Reshaping a minibinder against a KTSC domain-containing protein

One histidine stands apart in this binding site, sitting on a loop while the residues around it belong to helices rich in lysine and arginine. The target is a KTSC domain-containing protein from Bacteroidota, possibly just one domain of it. All structures and binding effects here are computed estimates, and only experiments could confirm them.

Target sequence: MKRINEYRKLFGIEKEIDLKVLKKSYRDLVKEWHPDKFQEGDSKREEAEINSRKIIDGYHFLVSIAPETKAANLEAYTETINNSGIADYHHKGLLLEITFMDGSTYEYFGVTKQVYIKMVNSNTVNRFAKRMIYPKYNYRQSKKQLQEA

The starting binder, 81 residues long: GEAEQEALKAEFALEDLLEDAYEASKSEEEFEKVKEKIFEEVLKKYGVSADEASEDPEKLPEVALAVSYKVILYLDELENQ

Computed backbone of the complex, before any changes:
């Protein structure tokens, strides 16, 4: 509760989280606090690095609980995880990518290598994912990537 | 670890900005050229390849945030035209 209120205050969002408002606030905060705006040795540069981390954390958290995010993703995601088997998966860093038999691809954030190894070594990857991945991790349907394959 | 989770959160935010920039660009071709230029400039500044940055949890958040900043400036230019 106190952490969510701190993020709401930082982003200036007191009521229901609107993603357009949240994204605009994020852009303004990054422009205000990006470390590159401050010279080496400026005391504000260290503060900017700290604030940039809070801004990134807060954005991710507020997006994840926004009604629009939950509504937009839930129907399609629920259909996929309930009715489609896993076709393939890849893990790099803390990112787990699952491609489903229906052709959709989802990215799961914060999945450790230890969890990934347990999934791969389980008797049934599908059952493991239903219990240990789908309900526990923030996700996004894959649309764009930092690197083109 | 904490650094790795911070990196992924920064990538998450960058992906949102890139989607906005794609939608705001005059064409897919213009977007791809701008994106390529932004990534090239940032990766050169940090002396790493995209693969090296994506595998280094301490550099990834810095690279992602720097790319995000330039994408935001690009979005500002589009909105002020």
């Amino acid at each position: 509760m106190k952490r969510i209120n701190e993020y709401r205050k930082l982003f200036g969002i007191e009521k229901e989280i609107d993603l357009k408002v949240l994204k605009k606030s994020y852009r303004d905060l990054v422009k205000e606090w990006h470390p590159d705006k401050f010279q080496e040795g400026d005391s504000k540069r260290e503060e900017a690095e700290i604030n940039s981390r809070k801004i990134i954390d807060g954005y991710h958290f507020l997006v994840s609980i926004a009604p629009e995010t939950k509504a937009a993703n839930l129907e399609a995601y629920t259909e996929t995880i309930n009715n489609s088997g896993i076709a393939d998966y890849h893990h790099k860093g803390l990112l787990l990518e699952i491609t489903f038999m229906d052709g959709s691809t989802y990215e799961y954030f914060g999945v450790t290598k230890q969890v990934y190894i347990k999934m791969v070594n389980s008797n049934t990857v599908n059952r493991f994912a239903k219990r240990m991945i789908y309900p526990k991790y923030n996700y996004r349907q894959s649309k764009k990537q930092l690197q083109e394959a | 670890g904490e650094a790795e989770q911070e990196a992924l959160k920064a990538e998450f935010a960058l992906e949102d900005l890139l989607e906005d920039a794609y939608e705001a660009s005059k064409s897919e071709e213009e977007f791809e050229k701008v994106k390529e230029k932004i990534f090239e400039e940032v990766l050169k500044k940090y002396g790493v390849s995209a693969d090296e940055a994506s595998e280094d949890p301490e550099k990834l958040p810095e690279v992602a945030l720097a790319v995000s900043y330039k994408v935001i400036l690009y979005l500002d230019e589009l909105e002020n035209q």

The binder docks mainly through helices 1 and 4. Helix 1 lies along the target's Tyr26, Ile56, Tyr59 and His60, while helix 4 covers Arg27, Val30, Lys31 and that loop histidine, His34. Each candidate makes one replacement in the working design, meaning the best binder so far, and is compared with it.

Asp20→Tyr comes first, and its predicted consequence for complex formation is a loss. Asp20, on binder helix 1, forms a salt bridge with target Lys23, whereas the tyrosine only grazes target Arg27. The missing bridge need not be the cause, since a bulky ring may simply fit poorly beside these long, charged side chains. Asp20 stays.

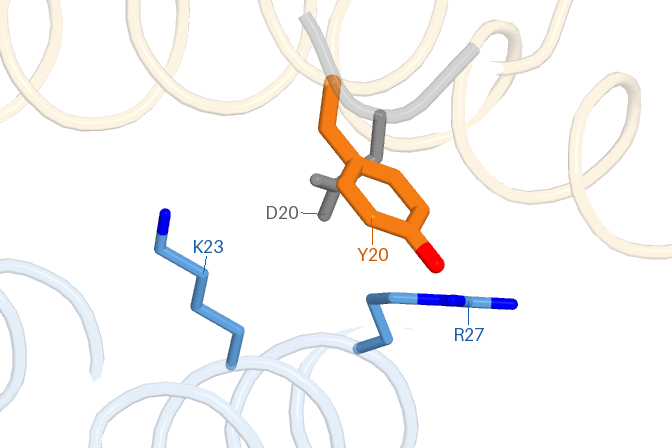
Asp20→Tyr near target Lys23 and Arg27, with the old side chain in gray, the new one in orange and target residues in blue. The close-ups each come from a single predicted structure, whose polar contacts are dashed; some don't hold up in repeat predictions, and the text doesn't count them.

For Ala66→Thr, the computed result is improved binding. Ala66, on binder helix 4, hardly reaches target His34, but threonine packs against it and forms a hydrogen bond. A small side chain with a hydroxyl plausibly suits a histidine, whose ring offers both a flat face and polar nitrogens. Thr66 enters the working design.

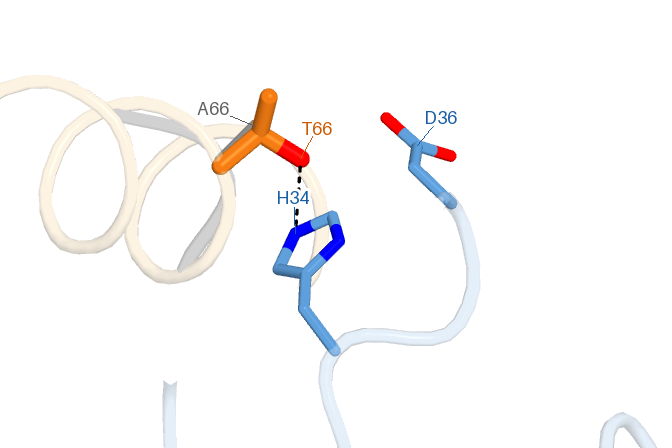
Ala66→Thr beside target His34 and Asp36, with the old binder laid onto the new pose.

Against the working design, the Phe12→Lys variant wins on predicted affinity. Phe12, on binder helix 1, rests against target Tyr59, His60 and Val63. The lysine finds no lasting partner, and binder Lys9 also stops packing on target Asp57. The contacts do not explain this gain, but Lys12 is carried forward.

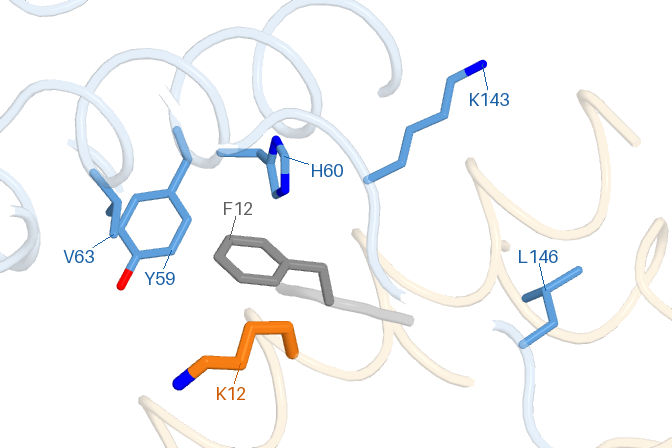
Phe12→Lys with target Tyr59, His60, Val63, Lys143 and Leu146.

Under Asp76→Ala, binding is expected to be worse. In the working design, Asp76 on helix 4 makes salt bridges with target Arg27 and Lys31 and also packs against the lysine. Alanine merely brushes Lys31, probably leaving this positive patch short of a countercharge. The aspartate is kept.

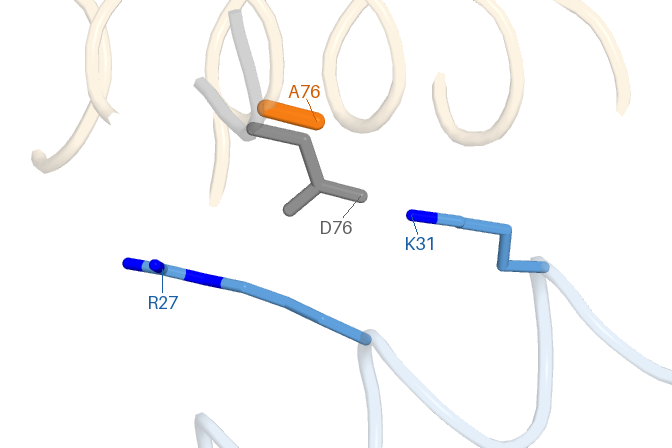
Asp76→Ala facing target Arg27 and Lys31.

With Tyr69→Lys installed, the design is predicted to be an inferior binder. The ring of Tyr69, on binder helix 4, lies across target Val30, Lys31 and His34, and lysine holds on to His34 alone. Contacts shift elsewhere too, including a new salt bridge from binder Glu62 to target Arg45, without making up the difference. A thin, positive chain seems a poor substitute for a broad ring here, so Tyr69 remains.

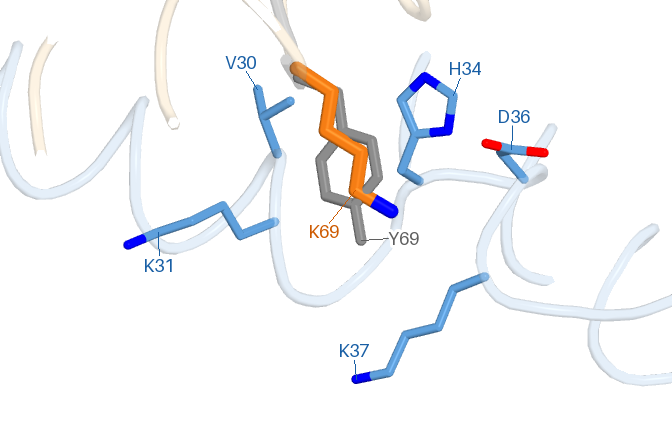
Tyr69→Lys among target Val30, Lys31, His34, Asp36 and Lys37.

Next is Pro61→Phe, with a computed gain in complex formation. Pro61, on binder helix 4, has no stable contact with the target, while phenylalanine packs against target Arg53 and Ile56. Binder Glu58 also picks up a salt bridge with Arg53, though binder Lys9 now sits near the like charge of target Arg3. The likely benefit is that the ring covers the isoleucine and the hydrocarbon stem of the arginine. Phe61 joins Lys12 and Thr66 in the working design.

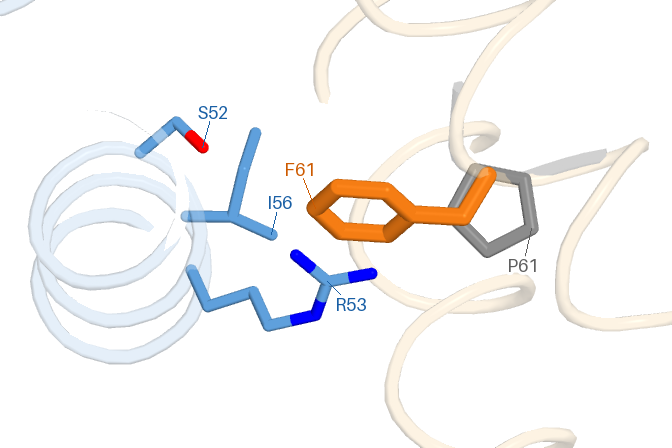
Pro61→Phe next to target Ser52, Arg53 and Ile56.

The prediction for Phe61→Gln is impaired binding. Glutamine only skims target Arg53 and Ile56, where the ring packed, and binder Glu6 and Glu58 both lose their salt bridges to Arg53. A flexible polar side chain apparently cannot cover this surface as the ring does. Phe61 is retained.

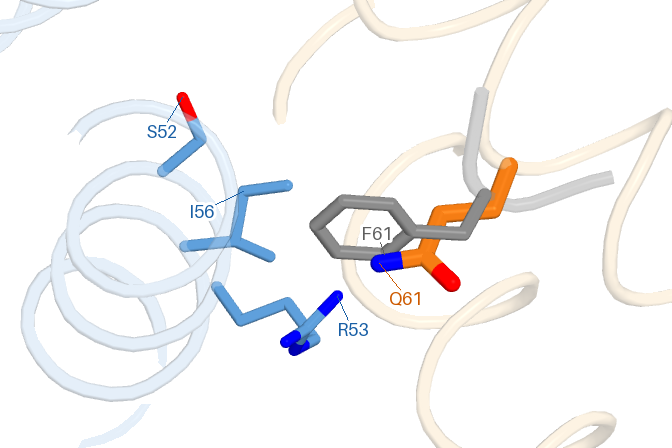
Phe61→Gln next to target Ser52, Arg53 and Ile56.

The Glu58→Asn variant ties with the working design on modelled affinity. The glutamate's salt bridge from binder helix 4 to target Arg53 disappears, and asparagine makes no regular contact in its place. That bridge seems to add little, perhaps because binder Glu6 already pairs with the same arginine. A tie leaves the working design unchanged.

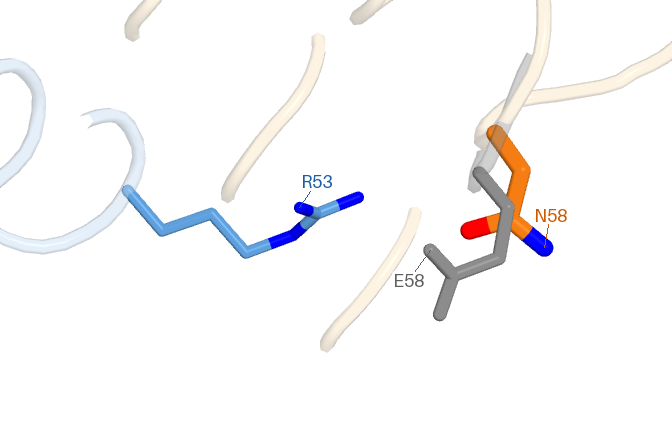
Glu58→Asn near target Arg53.

Under Asp16→Ser, predicted binding is essentially unaffected. Asp16, on binder helix 1, packs against target Tyr59 and hydrogen-bonds to it, while serine bonds to target Lys23 instead. Binder Asp20 and Leu73 gain some packing and Leu17 loses some, so the exchanges may roughly cancel. Asp16 stays.

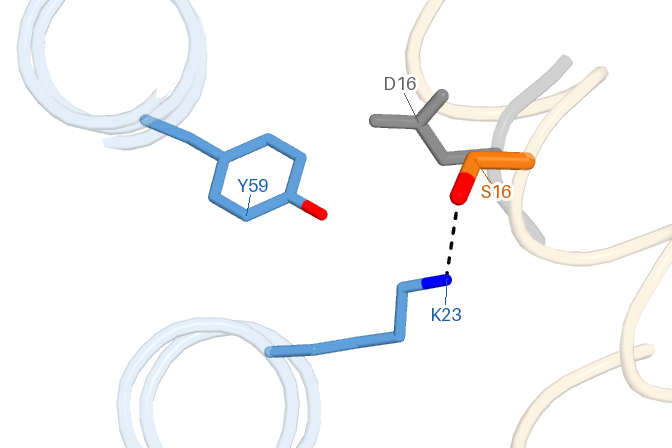
Asp16→Ser with target Lys23 and Tyr59.

With Leu75→Val in place, the design is expected to be an equivalent binder. Leu75, on helix 4, leans on target Arg27, which the shorter valine no longer reliably reaches. Binder Asp76 and Glu79 lose their salt bridges to that arginine as well, suggesting that these contacts with Arg27 contribute little. Leucine is kept.

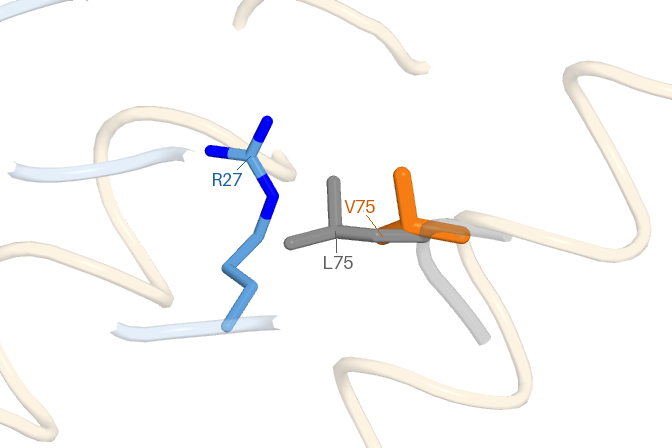
Leu75→Val beside target Arg27.

For Tyr69→Pro, the predicted effect on complex formation is a large loss. Proline still touches target Val30 and His34 but gives up Lys31. The whole pose shifts, with binder Ala10 leaving target Ile56 and binder Leu17 leaving target Arg27. Proline removes the ring and also lacks the backbone NH a helix needs, so it may distort helix 4 in the middle of the interface. Tyr69 remains.

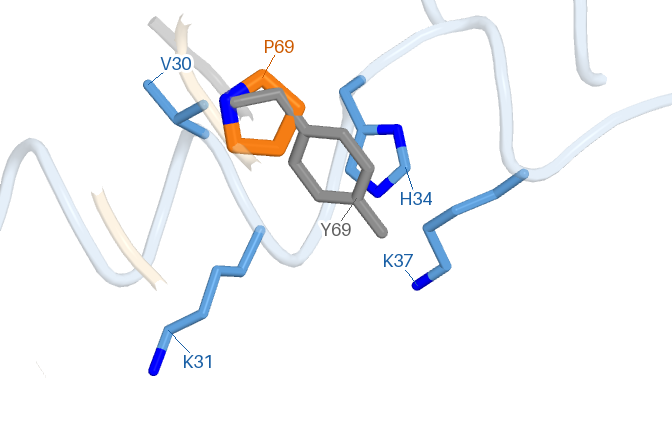
Tyr69→Pro among target Val30, Lys31, His34 and Lys37.

The calculation for Glu79→Gln gives practically unaltered binding. Neutralizing this residue near the end of binder helix 4 removes its salt bridge with target Arg27, and binder Leu75 and Asp76 let go of that arginine too. Glu79 stays, but the result hints that Asp76 matters mainly through target Lys31.

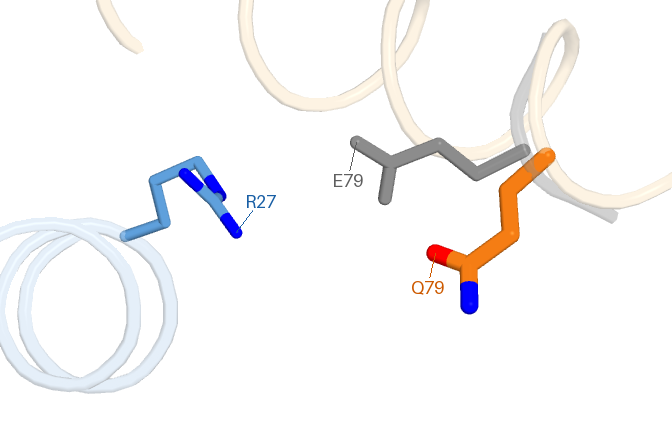
Glu79→Gln near target Arg27.

Against the working design, Glu6→Asp comes out level on predicted affinity. Glu6, on binder helix 1, both packs against target Arg53 and forms a salt bridge with it. The shorter aspartate keeps only the bridge, so the extra packing appears dispensable. The glutamate is retained.

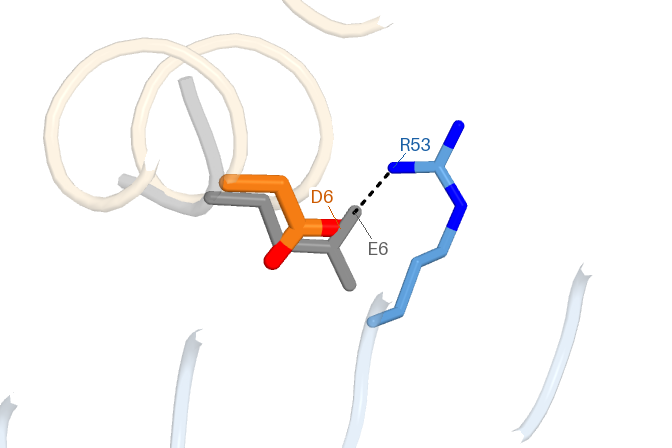
Glu6→Asp facing target Arg53.

Under Phe61→Ala, modelled binding is worse. Alanine makes no sustained contact with the target, leaving Arg53 and Ile56 without the ring, and binder Glu58 loses its salt bridge. Since proline, glutamine and alanine all trail phenylalanine, the advantage probably comes from the ring's packing more than from simply removing a proline. Phe61 stays.

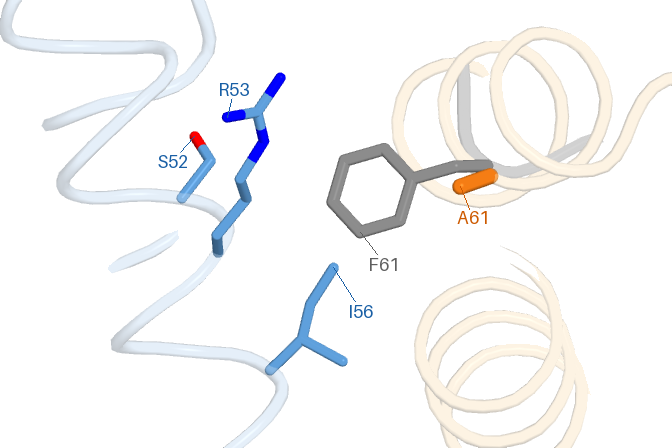
Phe61→Ala next to target Ser52, Arg53 and Ile56.

With Asp20→Gly installed, the binder is predicted to be about as good as before. The salt bridge to target Lys23 vanishes with nothing replacing it, and binder Leu65 stops packing on target Ile56. The bridge therefore looks optional, which points to bulk as the likelier problem with tyrosine at this position. Asp20 is kept.

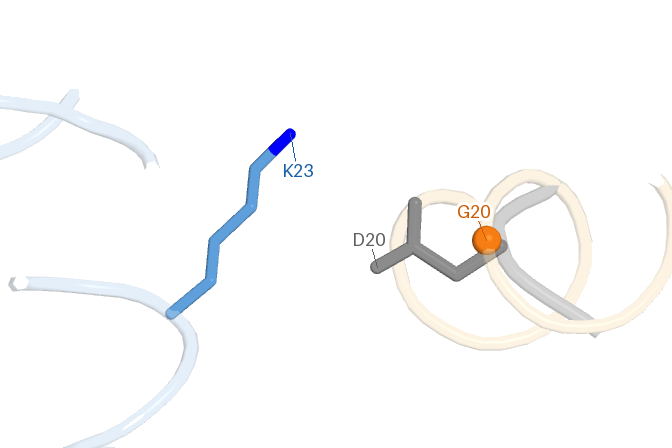
Asp20→Gly near target Lys23.

Leu73→Ala makes no real difference to computed complex formation. Leu73, on binder helix 4, only just reaches target Lys31, and alanine has no persistent contact, so there was presumably little to lose. The working design stands.

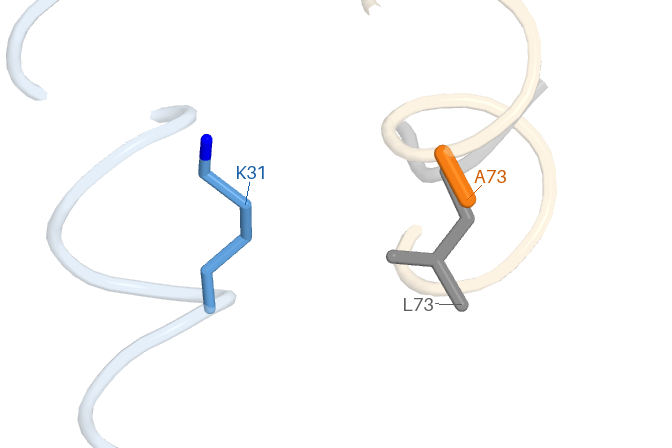
Leu73→Ala beside target Lys31.

The best design overall carries Phe12→Lys + Pro61→Phe + Ala66→Thr. It is predicted to bind far better than the start, and its interface is modelled with confidence.

Final sequence: GEAEQEALKAEKALEDLLEDAYEASKSEEEFEKVKEKIFEEVLKKYGVSADEASEDPEKLFEVALTVSYKVILYLDELENQ

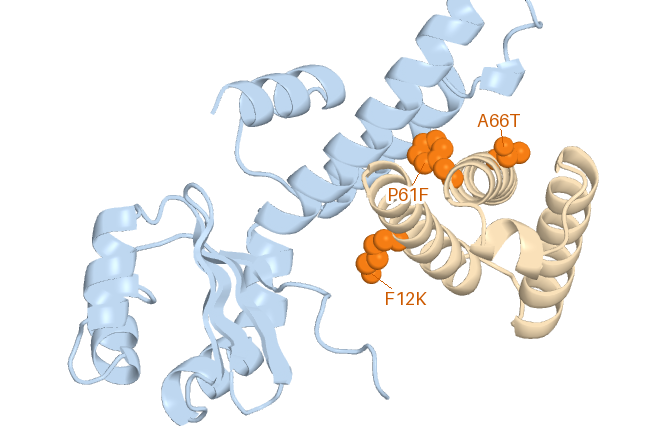
The final complex, with the target in pale blue, the binder in pale orange and the side chains that differ from the start as orange spheres.

For this target, the predictions favor an interface carried by binder helix 4. They call for an aromatic ring at 61 over target Arg53 and Ile56, and another at 69 across target Val30, Lys31 and His34. They also favor a small hydrogen-bonding residue such as threonine at 66 for His34, and an acid at 76 beside target Lys31. On helix 1, lysine is preferred to phenylalanine at 12, for reasons the contacts leave open.

Binder positions 6, 16, 58, 73, 75 and 79 each tolerate the one replacement tried, and 20 tolerates glycine, so several salt bridges look individually expendable. The predictions argue against tyrosine at 20, a small or polar residue at 61, stripping the acid from 76, and lysine or, above all, proline at 69.